Target, a DUF86 domain-containing protein from Ignavibacteria: MGNEDRIRILHMIDAAVEALSFIDDVDKKIFSQSRILILSVIKDIEIIGEAASKISEETKLLYSEIPWKDIVGMRNRLIHGYFDVNINLVWNTTKNNLPPLIKSLKEIITKENE

Starting nanobody, numbered sequentially rather than by an antibody scheme: EVQLQESGGGLVQAGGSLRLSCAASGRTFSILAMGWFRQAPGKEREFVAEIRWSDGSTYYADSVKGRFTISRDNAKNTVYLQMNSLKPEDTAVYYCAALLGDSGLKLYWGQGTQVTVSS

Predicted complex (target, then binder):
Amino acid sequence: MGNEDRIRILHMIDAAVEALSFIDDVDKKIFSQSRILILSVIKDIEIIGEAASKISEETKLLYSEIPWKDIVGMRNRLIHGYFDVNINLVWNTTKNNLPPLIKSLKEIITKENE
Amino acid sequence: EVQLQESGGGLVQAGGSLRLSCAASGRTFSILAMGWFRQAPGKEREFVAEIRWSDGSTYYADSVKGRFTISRDNAKNTVYLQMNSLKPEDTAVYYCAALLGDSGLKLYWGQGTQVTVSS
């Protein structure tokens, strides 16, 4: 795995951890009403997808257990226009999908240090 | 563009109060919301409170409900955070955020103000 792909994976981890921290102390009701909070989480999801899109095909094949295509397409599934946000799906994606992604990405970094 | 200047941070004893201010300057005509986030040492930034500019609706993180009050002065493009019953776990750099709706939604951040609550 190249050095640029390692940096991209680290950026994905950082953005995912930040998105989780934004919603750690709120419930879904507050999240759905806070415009700043929704956009903050969406920005982190965009960072994750953009970094994933730049990962080399070689690295994606080496770590094929990660759903790279789903991650790259994540933003488009959650946002259906520049003011049309699927808030429920953003919430569920952040709460349910980011923790196992963080775990998998951290395992890649650990394996590459061996 | 827009600049955000926080003030009012400092050192206070547990149980005390502080009031933070954040003044927006520059191209402020399209402010949609302003709010506060905080970052404790070694932790990620977390949500504290938001006020919607159009109707004054307020939203709070669970850990600050009943203790913190966000308010605004539309004429001064200023948001306030009244922090009462402060606890050591409220120690953090507090960041002001503003959401503007010009040709695209844009989120702006202040440089932060330190709040330290001693036991």
């Amino acid at each position: 795995m190249g050095n640029e792909d390692r940096i991209r994976i680290l950026h994905m981890i950082d953005a995912a951890v930040e998105a989780l921290s934004f919603i750690d102390d709120v419930d879904k009701k507050i999240f759905s009403q806070s415009r700043i909070l929704i956009l903050s989480v969406i920005k982190d999801i965009e960072i994750i997808g953009e970094a994933a899109s730049k990962i080399s095909e070689e690295t994606k094949l080496l770590y094929s257990e990660i759903p790279w295509k789903d991650i790259v397409g994540m933003r488009n599934r959650l946002i259906h226009g520049y003011f049309d946000v699927n808030i429920n799906l953003v919430w569920n994606t952040t709460k349910n999908n980011l923790p196992p992604l963080i775990k998998s990405l951290k395992e890649i970094i650990t394996k590459e240090n061996e | 563009e827009v600049q955000l200047q926080e003030s009012g941070g400092g050192l206070v004893q547990a149980g005390g109060s502080l009031r933070l201010s954040c003044a927006a300057s520059g191209r402020t005509f399209s402010i949609l919301a302003m709010g506060w986030f905080r970052q404790a040492p070694g932790k990620e930034r977390e949500f504290v409170a938001e006020i919607r500019w159009s109707d004054g609706s307020t939203y709070y993180a669970d850990s600050v409900k009943g203790r913190f009050t966000i308010s605004r002065d539309n004429a001064k493009n200023t948001v306030y955070l009244q922090m009462n019953s402060l606890k050591p776990e409220d120690t953090a750099v507090y960041y002001c955020a503003a959401l503007l709706g010009d040709s695209g939604l844009k989120l702006y951040w202040g440089q932060g103000t330190q709040v330290t609550v001693s036991s």

All structures and binding outcomes here are computed predictions, and none has been checked by experiment.

## Trial 1: positions 32 and 59

L32I+Y59L increases predicted affinity over the starting design. In the binder's CDR2, Y59 rests against target Q33 alone, whereas leucine also reaches target I30 and S34, suggesting that a branched aliphatic side chain fits this patch better than a flat ring. Position 32, in CDR1, goes from grazing target R35 to no consistent contact. The framework also gains contacts with target L37 and S21. The pair becomes the incumbent, the best design so far and the base for further mutations.

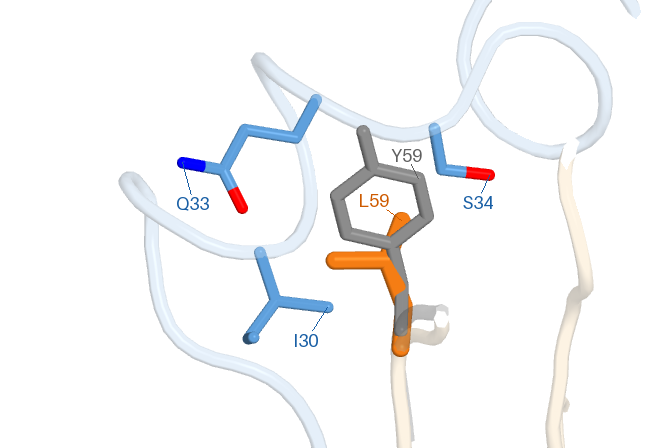
Y59L with target I30, Q33 and S34, showing the old side chain in gray, the new one in orange and the target residues in blue. In every panel, a dashed line is a polar contact in that particular model; the text follows the consensus of the predictions, so the two can differ.

## Trial 2: positions 33, 35 and 107

A33I+G35I+L107W scores far below the incumbent. Binder A33 and L107 originally lie against target I36, and binder G35 just brushes it. The variant has no reliable bound structure, but enlarging three neighbours of the same isoleucine plausibly leaves it too little room.

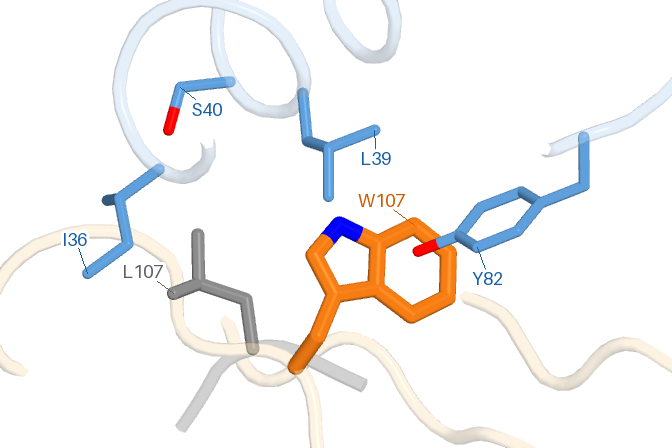
L107W with target I36, L39, S40 and Y82.

## Trial 3: positions 52, 99 and 107

With R52K+L99N+L107N, predicted binding is improved. In CDR3, N99 gives up the leucine's contact with target L39 but adds a hydrogen bond to target R35. Binder N107 still lies against target I36 and now hydrogen-bonds to that residue's backbone and to target S40. Asparagine's amide can both donate and accept hydrogen bonds, so it may satisfy polar groups on this helix that leucine can only cover.

In this model, K52 in CDR2 lacks the arginine's bond to the target Q33 backbone, while framework R45 gains a salt bridge with target E18. No single mutation can take the credit, and all three are carried forward.

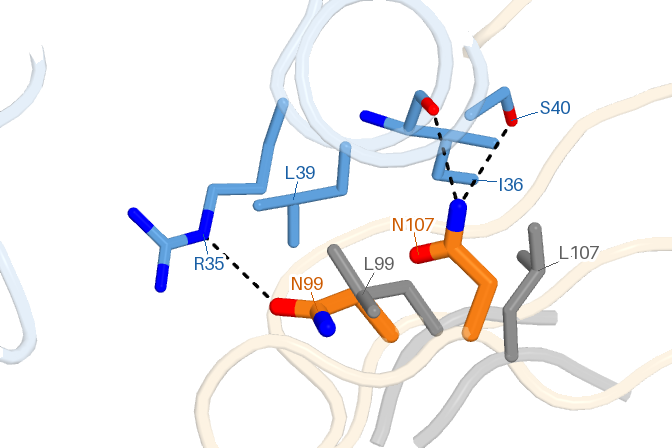
L99N+L107N with target R35, I36, L39 and S40.

## Trial 4: positions 34 and 106

M34V+K106T is predicted to boost binding. Before and after, binder positions 34 (CDR1) and 106 (CDR3) only skim target I36 and L39, respectively. Elsewhere, binder L59 recovers a contact with target I30 lost in trial 3, and binder E50 stops pressing against target I36. These shifts do not clearly explain the gain. Both mutations join the incumbent.

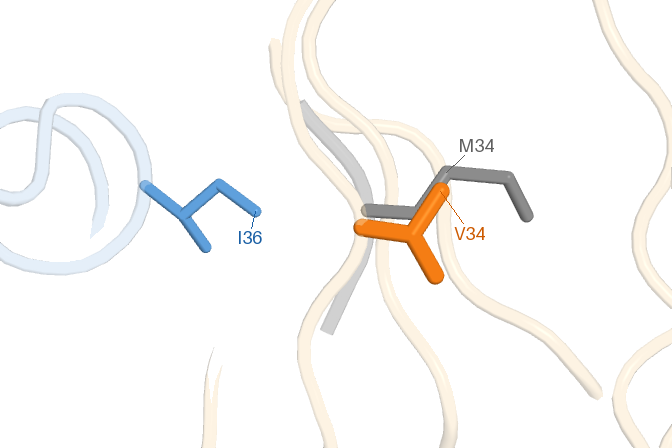
M34V with target I36.

## Trial 5: positions 35 and 103

Predicted affinity decreases sharply with G35F+S103L. In the incumbent, G35 lightly touches target I36, and S103 sits at the fringe of target Y82. The variant cannot be placed reliably on the target. As in trial 2, a bulky replacement for the CDR1 glycine may crowd target I36.

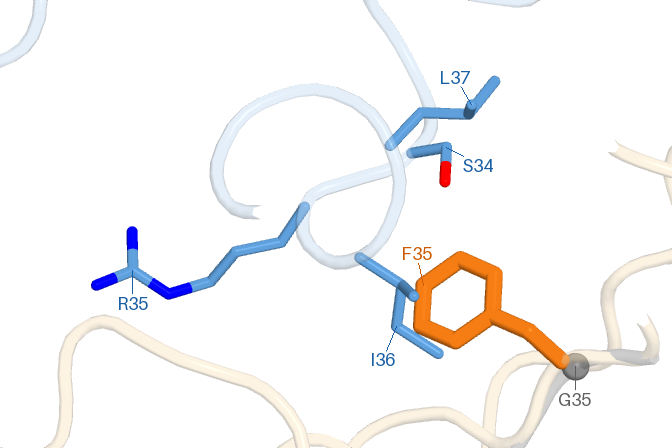
G35F laid onto the incumbent's pose, with target S34, R35, I36 and L37.

## Trial 6: positions 34, 50 and 101

V34L+E50R+G101D greatly reduces predicted binding, and no dependable complex emerges. Binder V34 and G101 have little or no target contact to lose, but E50 in CDR2 hydrogen-bonds to target S34. A carboxylate suits a serine hydroxyl, so replacing it with a longer, positive side chain is a likely contributor.

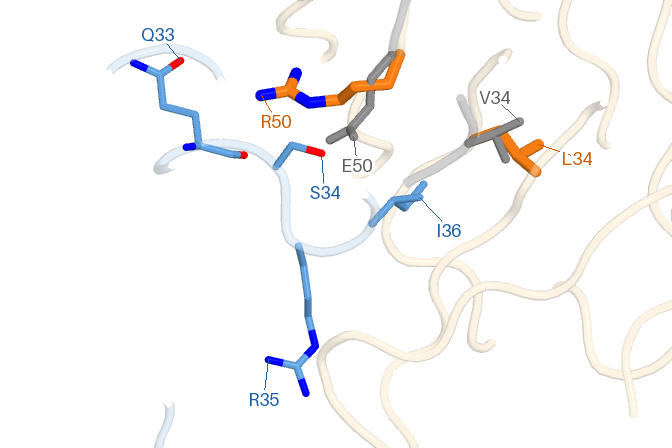
V34L+E50R laid onto the incumbent's pose, with target Q33, S34, R35 and I36.

## Trial 7: positions 35 and 59

For G35A+L59F, predicted affinity is much lower. Binder F59 touches only target Q33, losing target I30 and S34 and repeating the pattern of the original tyrosine. Binder A35 now presses on target I36, while framework E44 loses a backbone hydrogen bond to target S21. An added contact need not help: even a methyl group might push the partners out of register.

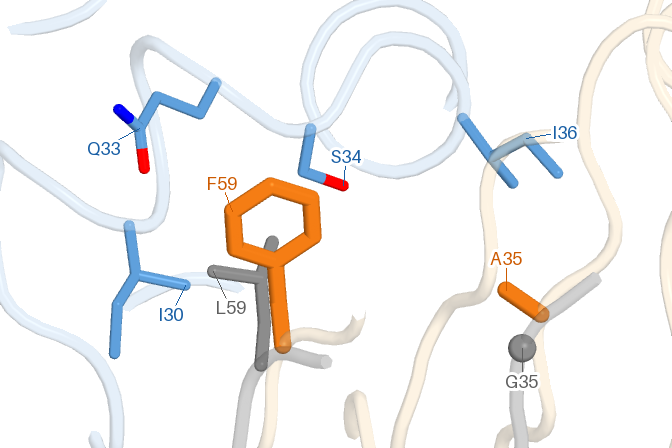
G35A+L59F with target I30, Q33, S34 and I36.

## Trial 8: positions 99 and 104

N99W+G104L scores below the incumbent. Both original CDR3 residues hydrogen-bond to target R35, G104 through its backbone. Tryptophan lies against target R35 and L39, leucine only grazes target L39, and both bonds disappear. The extra nonpolar surface apparently does not make up for them.

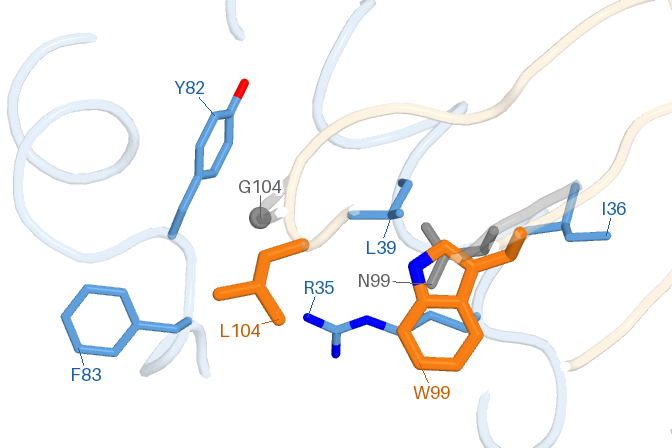
N99W+G104L with target R35, I36, L39, Y82 and F83.

## Trial 9: positions 52, 99 and 104

K52R+N99I+G104R is predicted to diminish binding. In the current incumbent, K52 does hydrogen-bond to the target Q33 backbone, and arginine does the same. Binder I99 spreads across target R35, I36 and L39, while R104 finds no lasting partner. Both hydrogen bonds to target R35 are again lost, supporting the idea that they matter more than broader packing.

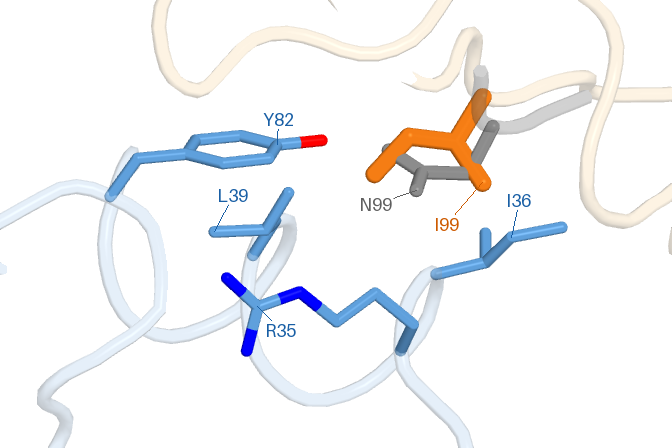
N99I with target R35, I36, L39 and Y82.

## Trial 10: positions 50 and 104

Predicted binding is strongly reduced by E50Y+G104L. The mutations replace the glutamate bonded to target S34 and the glycine bonded to target R35. With no trustworthy bound model, the new contacts are unknown, but larger side chains could disturb both of these adjacent polar anchors.

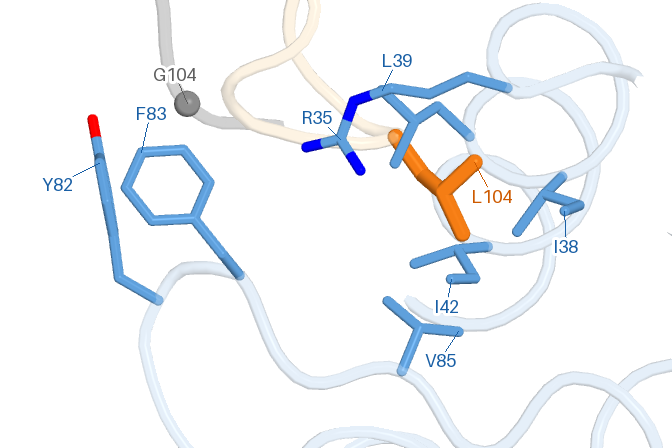
G104L laid onto the incumbent's pose, with target residues including R35, L39, Y82 and F83.

## Trial 11: positions 32 and 98

I32L+A98V leaves predicted binding essentially unchanged. Restoring leucine in CDR1 removes only a glancing contact with target R35, and position 98 in CDR3 skims target I36 as either alanine or valine. These marginal positions seem to tolerate conservative swaps. The incumbent is retained.

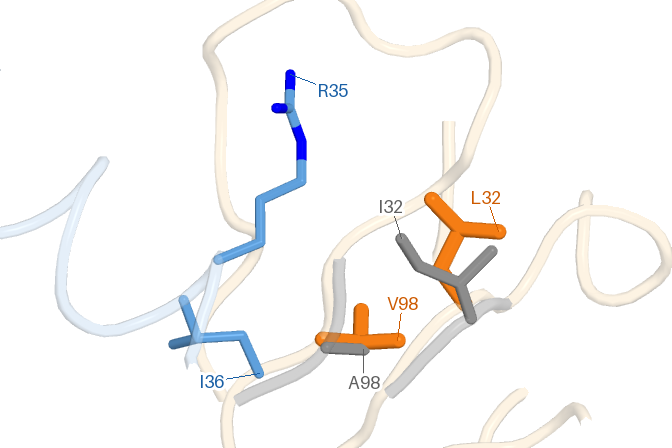
I32L+A98V with target R35 and I36.

## Trial 12: positions 50 and 59

With E50D+L59T, predicted affinity decreases steeply, and the binder's placement becomes uncertain. Aspartate keeps the charge of binder E50 but is one methylene shorter, so it may fall short of target S34. Threonine offers less nonpolar surface than leucine to target I30, Q33 and S34. Either change, or both, could be responsible.

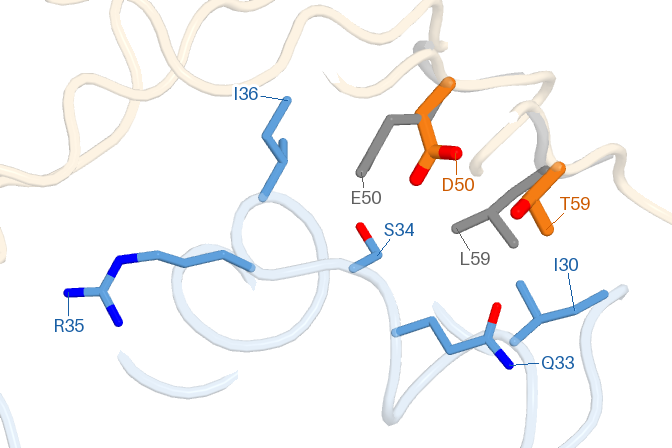
E50D+L59T laid onto the incumbent's pose, with target I30, Q33, S34, R35 and I36.

## Trial 13: positions 59 and 97

L59H+A97Y scores far below the incumbent and yields no convincing complex. Histidine puts a polar ring where binder L59 meets target I30, Q33 and S34. Binder A97, at the base of CDR3, only brushes target I36, and a tyrosine may be too large for that space.

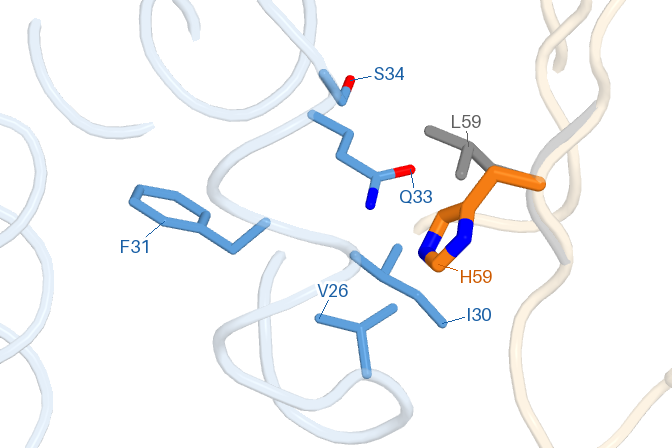
L59H laid onto the incumbent's pose, with target V26, I30, F31, Q33 and S34.

## Trial 14: positions 33 and 105

Predicted affinity is far lower for A33L+L105G. Leucine adds bulk where binder A33 already meets target I36, and glycine removes the CDR3 side chain that covers target L39. The bound arrangement is unresolved, so crowding at one site and lost packing at the other remain inferences.

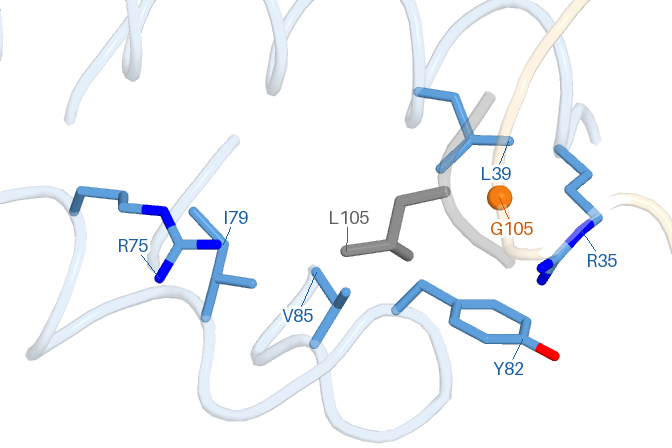
L105G with target residues including R35, L39, I79 and Y82.

## Trial 15: positions 50 and 59

E50R+L59M is predicted to diminish binding severely, again without a reliable structure. Methionine is a fairly mild substitute for the leucine facing target I30, Q33 and S34. Suspicion therefore falls more on reversing the charge beside target S34, as in trial 6, although neither trial isolates E50R.

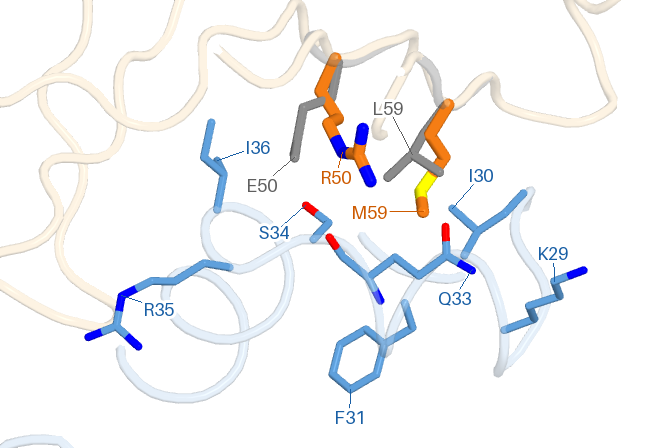
E50R+L59M laid onto the incumbent's pose, with target residues including I30, Q33, S34 and R35.

## Trial 16: positions 97, 104 and 107

A97G+G104L+N107P brings a large decrease in predicted affinity. No credible complex is obtained, but proline cannot reproduce the amide hydrogen bonds that suit binder N107 to target I36 and S40. Proline at 107 and leucine at 104 also restrict the CDR3 backbone, possibly disrupting its bond to target R35. Binder A97 has only a faint contact with target I36 to lose.

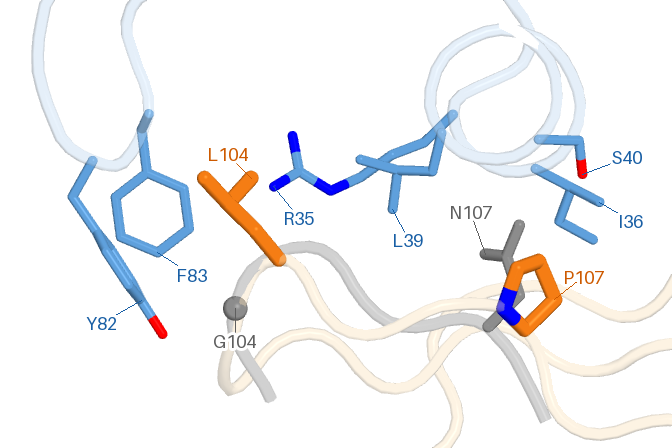
G104L+N107P with target R35, I36, L39, S40, Y82 and F83.

## Trial 17: positions 32, 104 and 107

Under I32V+G104L+N107D, predicted binding is greatly reduced. Binder L104 settles against target L39, Y82 and F83, but the backbone bond to target R35 is gone, and binder L105 loses target L39. Binder D107 stays against target I36 without either of asparagine's hydrogen bonds, perhaps because a carboxylate cannot donate one. Binder position 32 still only grazes target R35.

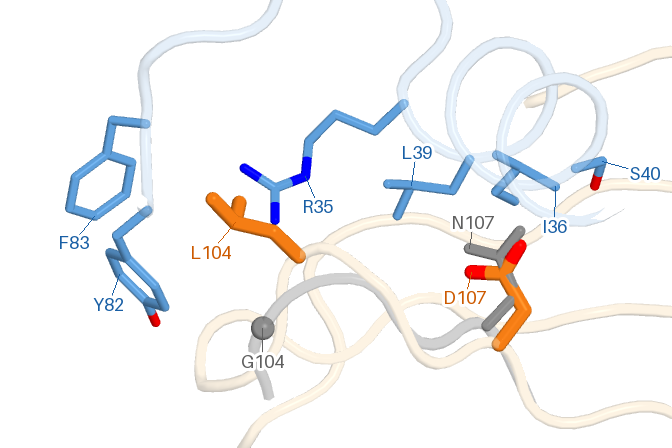
G104L+N107D with target R35, I36, L39, S40, Y82 and F83.

## The resulting design

The best design overall comes from trial 4. It carries L32I+M34V+R52K+Y59L+L99N+K106T+L107N, and its predicted affinity is far higher than that of the start, with a confidently modelled interface.

Final sequence: EVQLQESGGGLVQAGGSLRLSCAASGRTFSIIAVGWFRQAPGKEREFVAEIKWSDGSTLYADSVKGRFTISRDNAKNTVYLQMNSLKPEDTAVYYCAANLGDSGLTNYWGQGTQVTVSS

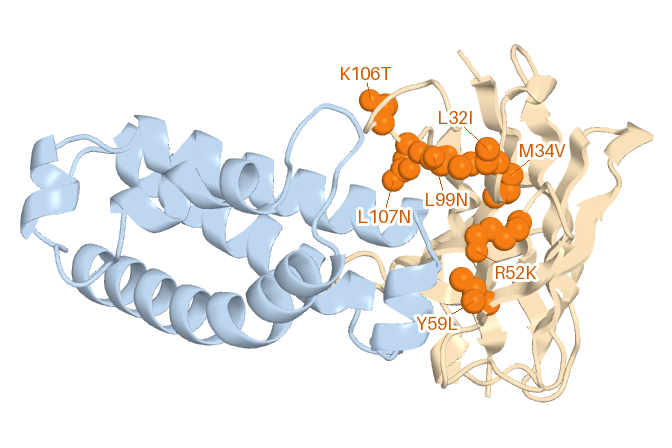
The whole final complex, with the target in pale blue, the binder in pale orange and side chains that differ from the start as orange spheres.

## What the predictions favor

Every trial combines mutations, so preferences at single positions are inferred. The predictions favor a close, partly polar fit around target residues 33 to 40. In CDR3, this means asparagines at 99 and 107 and glycine at 104, hydrogen-bonding to target R35, the I36 backbone and S40, with a leucine at 105 covering target L39. In CDR2, it means glutamate at 50 for target S34, lysine or arginine at 52 for the target Q33 backbone, and leucine at 59 reaching target I30. In CDR1, the small A33 and G35 appear to leave room for target I36.

The framework, never mutated here, supplies the rest of the modelled interface. Its aromatic F37 and F47 together cover target F22, V26, I36 and L37, its R45 pairs with target E18, and its D62 and S63 hydrogen-bond to target D25.

The predictions disfavor added bulk at binder positions 33 and 35, replacements for E50, rings at 59, and trading CDR3's hydrogen bonds for more hydrophobic contact.